# Substitutions in a minibinder against a Hyphomicrobiales thioesterase

The target is a thioesterase from Hyphomicrobiales: MTKRTLAEEPRLACRALFPHWRPAVVRHSDLDPHGHVTNSVFAAWLDDGRYALLREVLRPLLPPDDLPALASLTVDFSREINFGDAPEIGTAVLRLGARSIVMGQGLFVGDSCAASAHSVTVVMDGRTRRARPLTEAERTALGRFGGRPE

The starting binder is a 66-residue minibinder: SRITMDVVFRRLPDGETSRITARLTSADGELTVDRTGPAPAVLASQREAMRELMRRAFAIEDEQNR

Backbone model:
Amino acid sequence: MTKRTLAEEPRLACRALFPHWRPAVVRHSDLDPHGHVTNSVFAAWLDDGRYALLREVLRPLLPPDDLPALASLTVDFSREINFGDAPEIGTAVLRLGARSIVMGQGLFVGDSCAASAHSVTVVMDGRTRRARPLTEAERTALGRFGGRPE
Amino acid sequence: SRITMDVVFRRLPDGETSRITARLTSADGELTVDRTGPAPAVLASQREAMRELMRRAFAIEDEQNR
Repeated sequence: MTKRTLAEEPRLACRALFPHWRPAVVRHSDLDPHGHVTNSVFAAWLDDGRYALLREVLRPLLPPDDLPALASLTVDFSREINFGDAPEIGTAVLRLGARSIVMGQGLFVGDSCAASAHSVTVVMDGRTRRARPLTEAERTALGRFGGRPE
Repeated sequence: SRITMDVVFRRLPDGETSRITARLTSADGELTVDRTGPAPAVLASQREAMRELMRRAFAIEDEQNR
């Protein structure tokens, strides 16, 4: 587990950090009048990346009534994406707390990072309706998607 | 530019319903969405609440052209 905070993780702009990838497709409806993809679409793509990882990892492990829940999200928007670009969403589990899954993301066109995100997700216990500790199986499965070393 | 969003989940006093509040903060101010209902439904709706706030914050309404 890294000692770096997610607000100060400069590698979010580097493809090499990410073990999990998902493509995005630019559609005409995603464009503003100037031909650029709107920032709300970036946020939706990043959300798709988080839930693709969480579904892959947690779906086989979660009890039926337990659900992942987003507790916080910070997004930095840096560069434009245009029609014809082939964006890709990188996602990494940067840190696991007792009850929290801290994820970092980057939205890339080639090596260019158009947006970076930091998020905290918890698992809500369906019976108590409170965030619960991650199980060892959950921790092990999520840990396989840790940020890659430089 | 940067945005920050916090999502808070609360049980309501009746013990059967819950509330989710998503709050987005940006240079332009703060936007909030609330959803209330049974906990599984409220939790399942958080992605749409987040996306609604993002759409509002980055509305693609024609401010100049068209």

The binder's first strand pairs with the target's strand running from Ala71 to Phe77. Its helix lies across a target helix bearing Ser40, Ala43, Asp47, Asp48 and Tyr51. Every structure and binding outcome here is computed, not measured.

## Glycine 15 to serine, glutamate 16 to methionine

In a binder loop, Gly15 makes a backbone hydrogen bond to the target's Arg129, which Glu16 only grazes. Are serine and methionine here favourable or unfavourable for binding?

Unfavourable, by prediction. Ser15 loses the hydrogen bond and Met16 finds no steady partner. The loop may need glycine's flexibility, though neither substitution is tested alone.

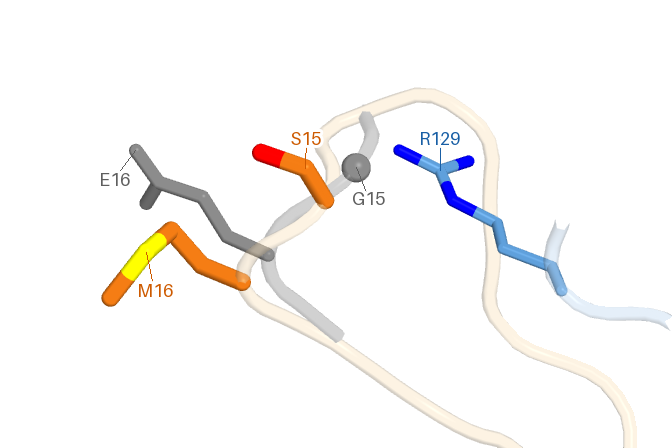
Glycine 15 to serine and glutamate 16 to methionine near the target's Arg129, with old side chains gray, new ones orange and target residues blue. Dashes in these pictures mark polar contacts in a single prediction; the text counts only contacts that most of the models share.

## Leucine 43 to glutamine

Leu43, on the binder's helix, rests against the target's Met124. Does glutamine tend to improve or spoil binding?

It improves predicted binding, and this candidate becomes the running best. The pose shifts and Gln43 meets the target's Pro68. The binder's Thr4 and Met5 gain contacts with the target's Thr74 and Leu73, while its Gly15 releases Arg129. The benefit may come from this resettling as much as from glutamine's own contact.

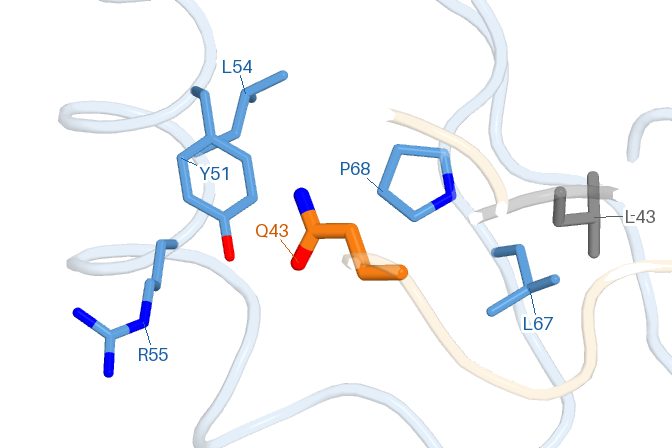
Leucine 43 to glutamine, with the target's Tyr51, Leu67 and Pro68.

## Valine 7 to serine, phenylalanine 9 to tryptophan

On the binder's strand, Val7 packs against the target's Ala71 and pairs with its backbone, while Phe9 lies on the target's Ala69. Are serine and tryptophan likely to reinforce the interaction?

No, they are predicted to undermine it badly. Trp9 still covers Ala69. Ser7 adds a hydrogen bond to the target's Leu70 backbone but gives up the Ala71 packing, which may be the greater loss.

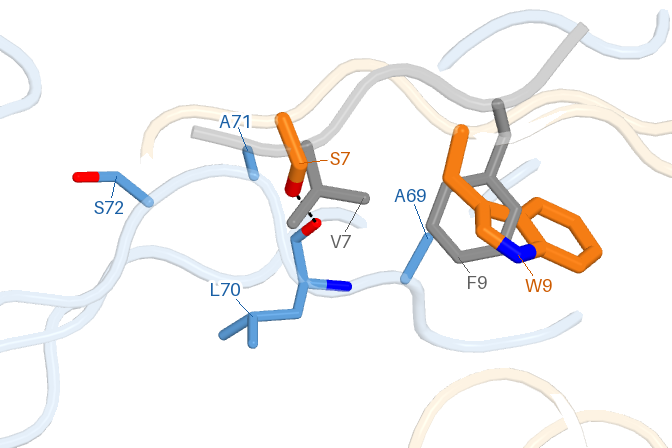
Valine 7 to serine and phenylalanine 9 to tryptophan, beside the target's Ala69 to Ser72.

## Proline 40 to leucine, arginine 47 to proline

The binder's loop residue Pro40 brushes the target's Leu67. Its helical Arg47 forms salt bridges with the target's Asp47 and Asp48 and leans on Tyr51. Can a candidate with Leu40 and Pro47 out-bind the running best?

No, it falls far short in the prediction. The pose shifts, Leu40 reaches the target's Arg129, and Pro47 merely rests on Asp47. Proline removes the charge pairing and tends to break helices, making it the likelier culprit.

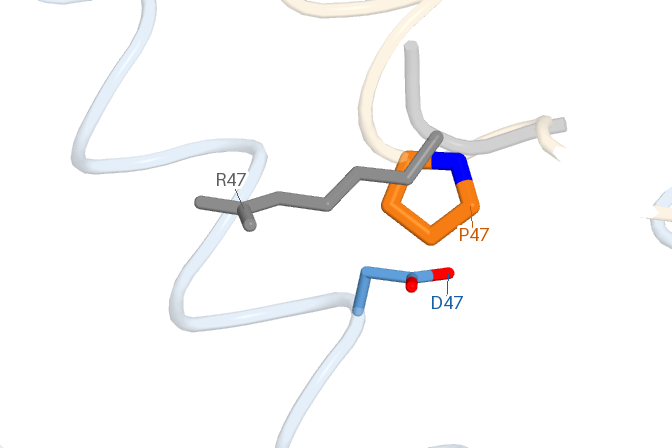
Arginine 47 to proline, with the target's Asp47.

## Methionine 50 to histidine

The binder's helical Met50 makes only glancing contact with the target's Leu70. Does histidine leave binding unchanged?

No, predicted binding drops sharply. His50 packs against the target's Ala43, and the binder's Met5 loses the target's Leu73. A rigid, polar ring may fit poorly where a flexible, nonpolar chain sits comfortably.

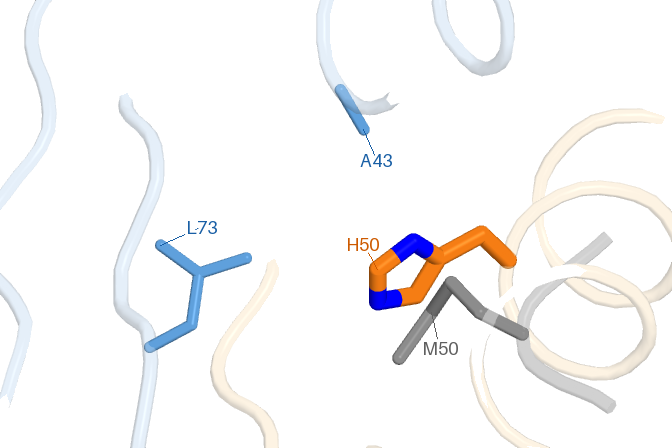
Methionine 50 to histidine, with the target's Ala43 and Leu73.

## Valine 7 to serine

The binder's Val7 packs on and pairs with the target's Ala71. With serine as the only substitution, is binding tighter, looser or the same?

Much looser, as modelled. Ser7 again trades packing for a hydrogen bond to the target's Leu70 backbone, and the binder's Met5 leaves the target's Leu73. Serine alone is enough for a large loss, probably because valine both favours a strand and supplies nonpolar contact.

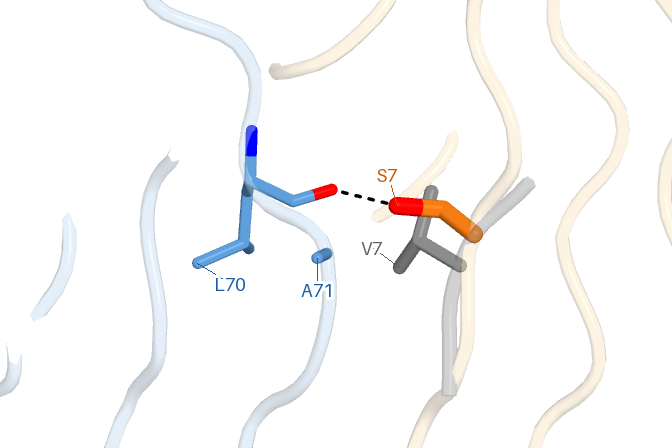
Valine 7 to serine, with the target's Leu70 and Ala71.

## Phenylalanine 9 to tryptophan, glutamine 46 to tyrosine

The binder's Phe9 covers the target's Ala69, and its helical Gln46 touches the target's Leu67 and hydrogen-bonds to the Pro68 backbone. Are tryptophan and tyrosine favourable or unfavourable?

Neither; the prediction looks neutral, and the running best stays. Trp9 only skims the target, while Tyr46 takes up Ala69 and bonds to the Leu70 backbone. Tyrosine may preserve glutamine's role as a hydrogen-bonding partner.

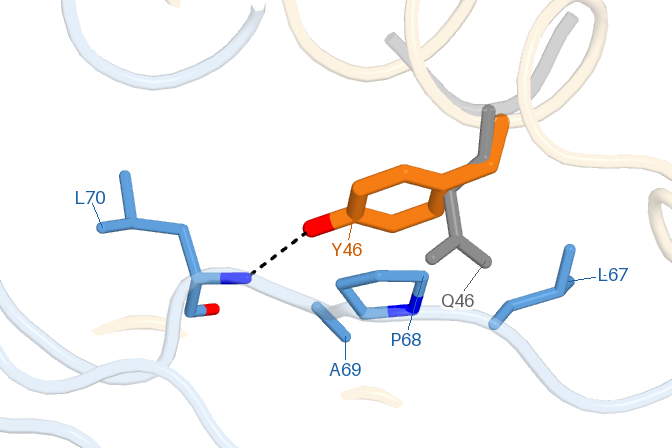
Glutamine 46 to tyrosine, beside the target's Leu67 to Leu70.

## Valine 42 to tryptophan, glutamine 46 to tryptophan

The binder's loop residue Val42 grazes the target's Leu67, beside Gln46 and its bond to the target's Pro68 backbone. Would tryptophan at both positions improve or spoil binding?

It is expected to spoil it. Trp42 spreads over the target's Tyr51, Leu67 and Pro68, and Trp46 meets Leu70 without a hydrogen bond. The pose shifts, perhaps to accommodate so much bulk.

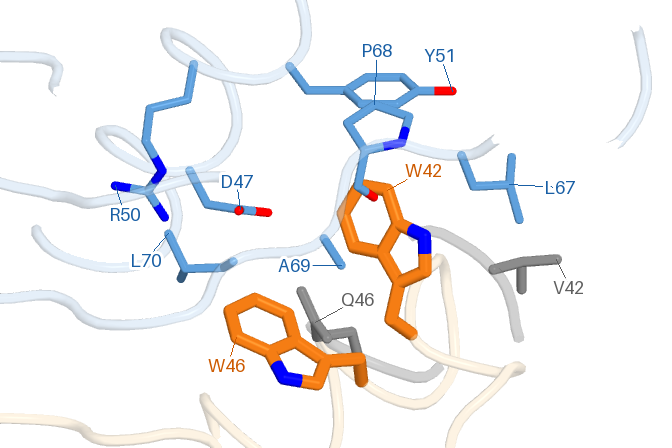
Valine 42 and glutamine 46 to tryptophan, with the target's Tyr51 and Leu67 to Leu70.

## Arginine 11 to proline, glutamine 46 to methionine

The binder's strand residue Arg11 lies against the target's Arg129 despite their like charges, and its Gln46 bonds to the target's backbone. Are proline and methionine likely to strengthen the interaction?

No, the predicted interaction is far weaker. In a shifted pose, Pro11 touches the target's Arg129 and Arg130, and Met46 touches Leu70. Proline suits strands poorly and methionine cannot replace glutamine's hydrogen bond, so either could outweigh the relief from repulsion.

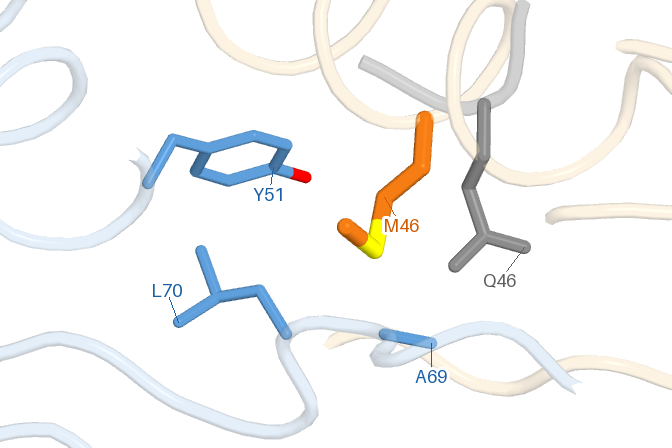
Glutamine 46 to methionine, with the target's Tyr51, Ala69 and Leu70.

## Phenylalanine 58 to tyrosine

Late in the binder's helix, Phe58 nestles against the target's Asn39, Ser40 and Ala43. Can tyrosine out-bind the running best?

No, its computed binding falls well short. Tyr58 hydrogen-bonds to Asn39 but loses the packing, and the pose shifts. The spot may be too snug for an added hydroxyl.

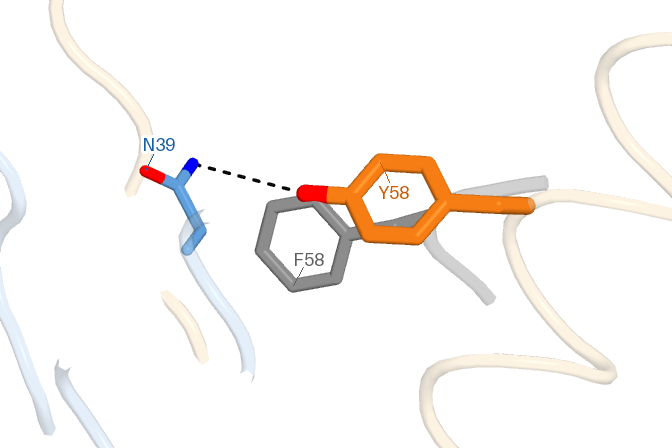
Phenylalanine 58 to tyrosine, with the target's Asn39.

## Phenylalanine 9 to tryptophan, glutamate 61 to valine

The binder's Phe9 sits on the target's Ala69, while its helical Glu61 has no steady target contact. Do tryptophan and valine leave binding unchanged?

No, predicted binding goes up, and both substitutions join the running best. Trp9 keeps Ala69 and adds a hydrogen bond to the target's Leu70 backbone, while Val61 just reaches the target's Asn39. The new bond may help, as may shedding a negative charge, but neither substitution is isolated.

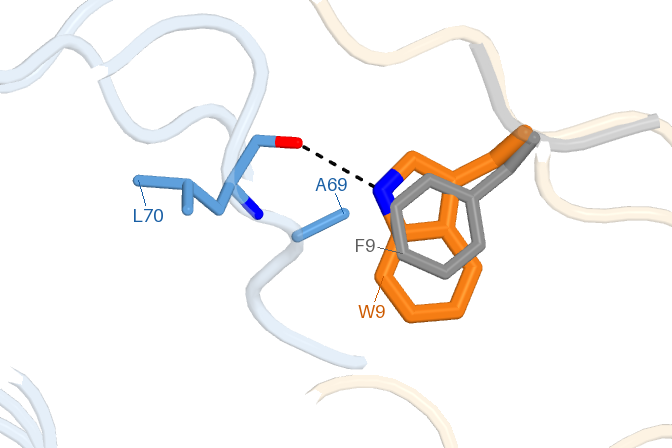
Phenylalanine 9 to tryptophan, with the target's Ala69 and Leu70.

## Valine 7 to serine alongside Trp9 and Val61

The binder's Val7 still packs on and pairs with the target's Ala71. In this setting, does serine make binding tighter, looser or the same?

Far looser, the prediction says. Ser7 has no steady target contact, and the binder's Trp9 loses its hold on the target's Ala69 and Leu70. Valine seems to steady this whole stretch of strand.

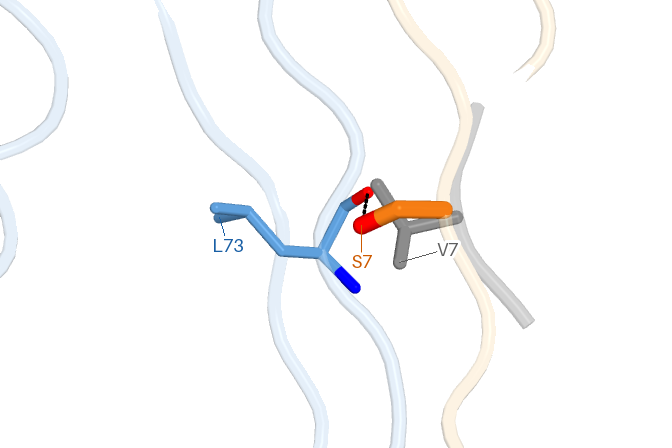
Valine 7 to serine, with the target's Leu73.

## Isoleucine 3 to glutamate, valine 7 to isoleucine

The binder's Ile3 packs on the target's Phe77 and pairs with the Val75 backbone, while its Val7 pairs with the target's Ala71. Are glutamate and isoleucine favourable or unfavourable?

Strongly unfavourable, as computed. The strand slides two residues along the target, so Glu3 pairs with Phe77 and Ile7 with Leu73. Glu3 bonds to the target's Asn39 but no longer packs on Phe77. That loss is a likelier cause than the conservative change at position 7.

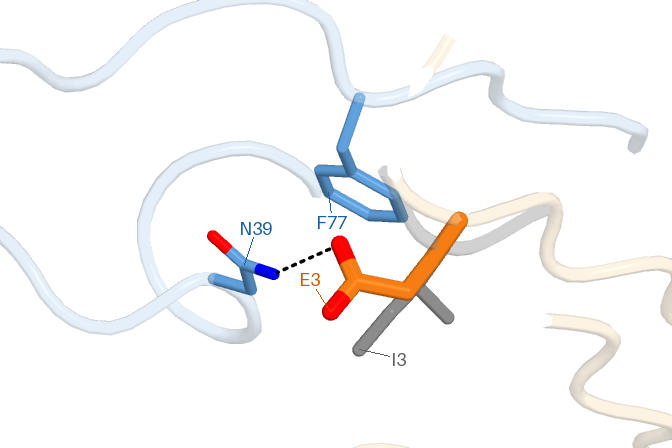
Isoleucine 3 to glutamate, with the target's Asn39 and Phe77.

## Isoleucine 3 to phenylalanine

The binder's Ile3 lies against the target's Phe77 ring. Does an aromatic replacement tend to improve or spoil binding?

It spoils predicted binding. The strand slides again, and Phe3 both pairs with and packs on Phe77. Nonpolar contact survives, so isoleucine's smaller, branched shape may simply fit better.

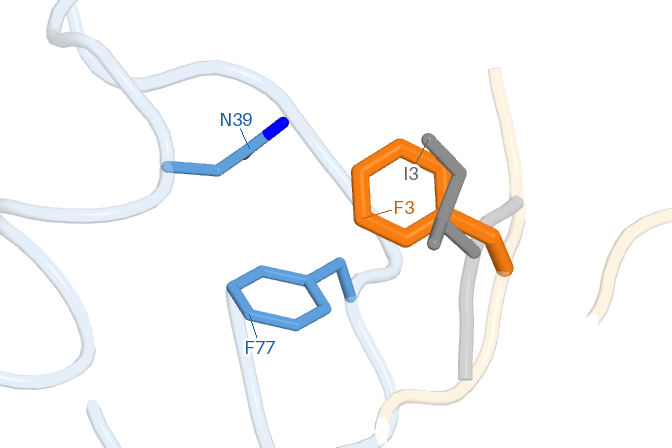
Isoleucine 3 to phenylalanine, with the target's Asn39 and Phe77.

## Arginine 47 to valine

The binder's Arg47 pairs with the target's Asp47 and Asp48 and rests on Tyr51. Is valine likely to reinforce the interaction?

No, the model has it weakened. Val47 touches Asp47 without any salt bridge, and the binder adopts a different pose. Together with the proline candidate, this suggests that the positive charge helps locate the helix.

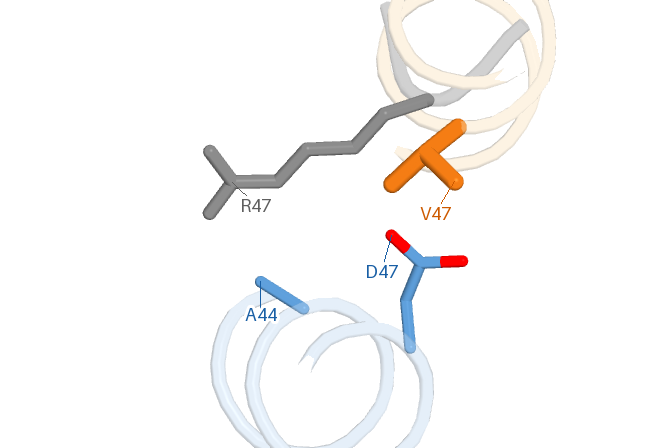
Arginine 47 to valine, with the target's Ala44 and Asp47.

## Isoleucine 3 to asparagine

The binder's Ile3 supplies nonpolar contact with the target's Phe77. Can asparagine out-bind the running best?

No, it is predicted to fall far behind. The strand slides, and Asn3 pairs with the Phe77 backbone without packing on that residue. Both candidates with a polar residue here fare worse than the phenylalanine one, pointing to a need for hydrophobic contact.

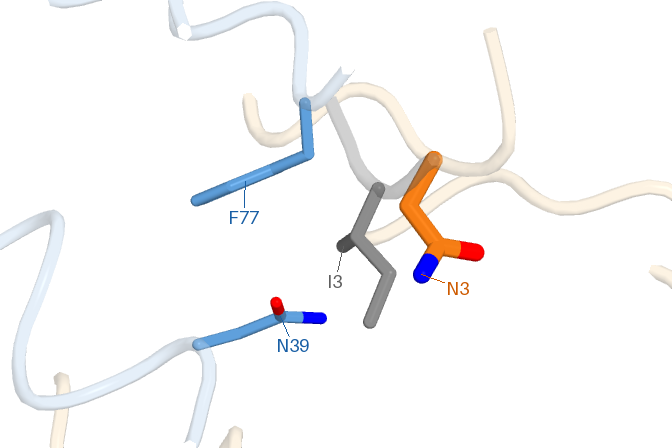
Isoleucine 3 to asparagine, with the target's Asn39 and Phe77.

## Valine 8 to leucine, arginine 11 to leucine

On the binder's strand, Val8 has no steady target contact, and Arg11 presses against the target's like-charged Arg129. Does leucine at both positions leave binding unchanged?

No, predicted binding rises, and this candidate becomes the running best. Leu8 reaches the target's Ser72, and Leu11 packs on Arg129 without repulsion or proline's backbone constraint. Either may contribute. The strand also slides as it does in several weaker candidates, so sliding alone does not decide the outcome.

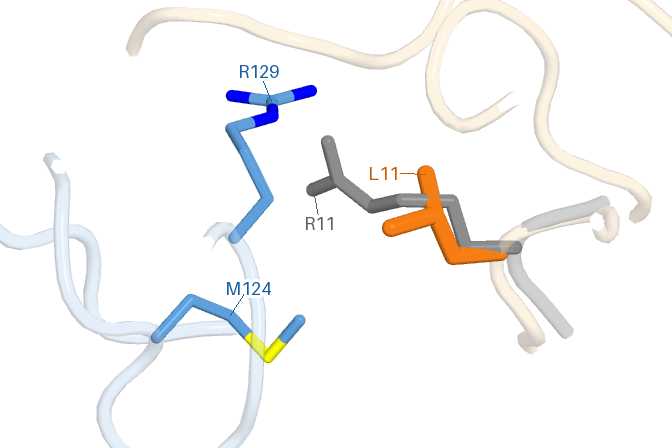
Arginine 11 to leucine, with the target's Met124 and Arg129.

## What this target wants from a binder

The best design overall carries leucine 43 to glutamine, phenylalanine 9 to tryptophan, glutamate 61 to valine, valine 8 to leucine and arginine 11 to leucine. It is predicted to bind far better than the start, with a confidently modelled interface.

Its sequence is: SRITMDVLWRLLPDGETSRITARLTSADGELTVDRTGPAPAVQASQREAMRELMRRAFAIVDEQNR

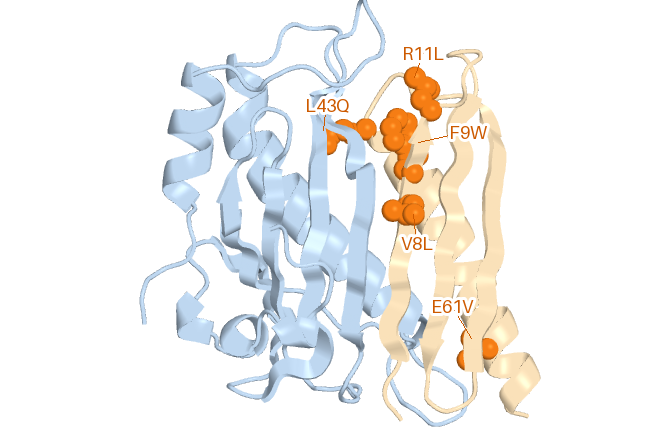
The final complex, with the target pale blue, the binder pale orange and the side chains that differ from the start as orange spheres.

The predictions favour a binder strand with hydrophobic side chains along the target's strand. The binder's Ile3, Met5, Val7 and Trp9 pair with the target's Phe77, Val75, Leu73 and Ala71 respectively, with Trp9 also covering Ala69 and Met124. The binder's Leu8 and Leu11 add nonpolar contact with the target's Ser72 and Arg129.

On the binder's helix, they favour Gln43 against the target's Tyr51, Leu67 and Pro68, and a side chain at 46 that hydrogen-bonds to the target's backbone. The binder's Arg47 and Arg51 supply positive charge opposite the target's Asp47 and Asp48. Its flexible Met50 rests on the target's Leu70, and its Phe58 on Asn39, Ser40 and Phe77.

They disfavour polar residues at binder positions 3 and 7, phenylalanine at 3, histidine at 50, tyrosine at 58 and the loss of arginine at 47. Prolines in the strand or helix and paired tryptophans at 42 and 46 also look risky. Trading nonpolar packing for a hydrogen bond repeatedly lowers predicted binding to this target.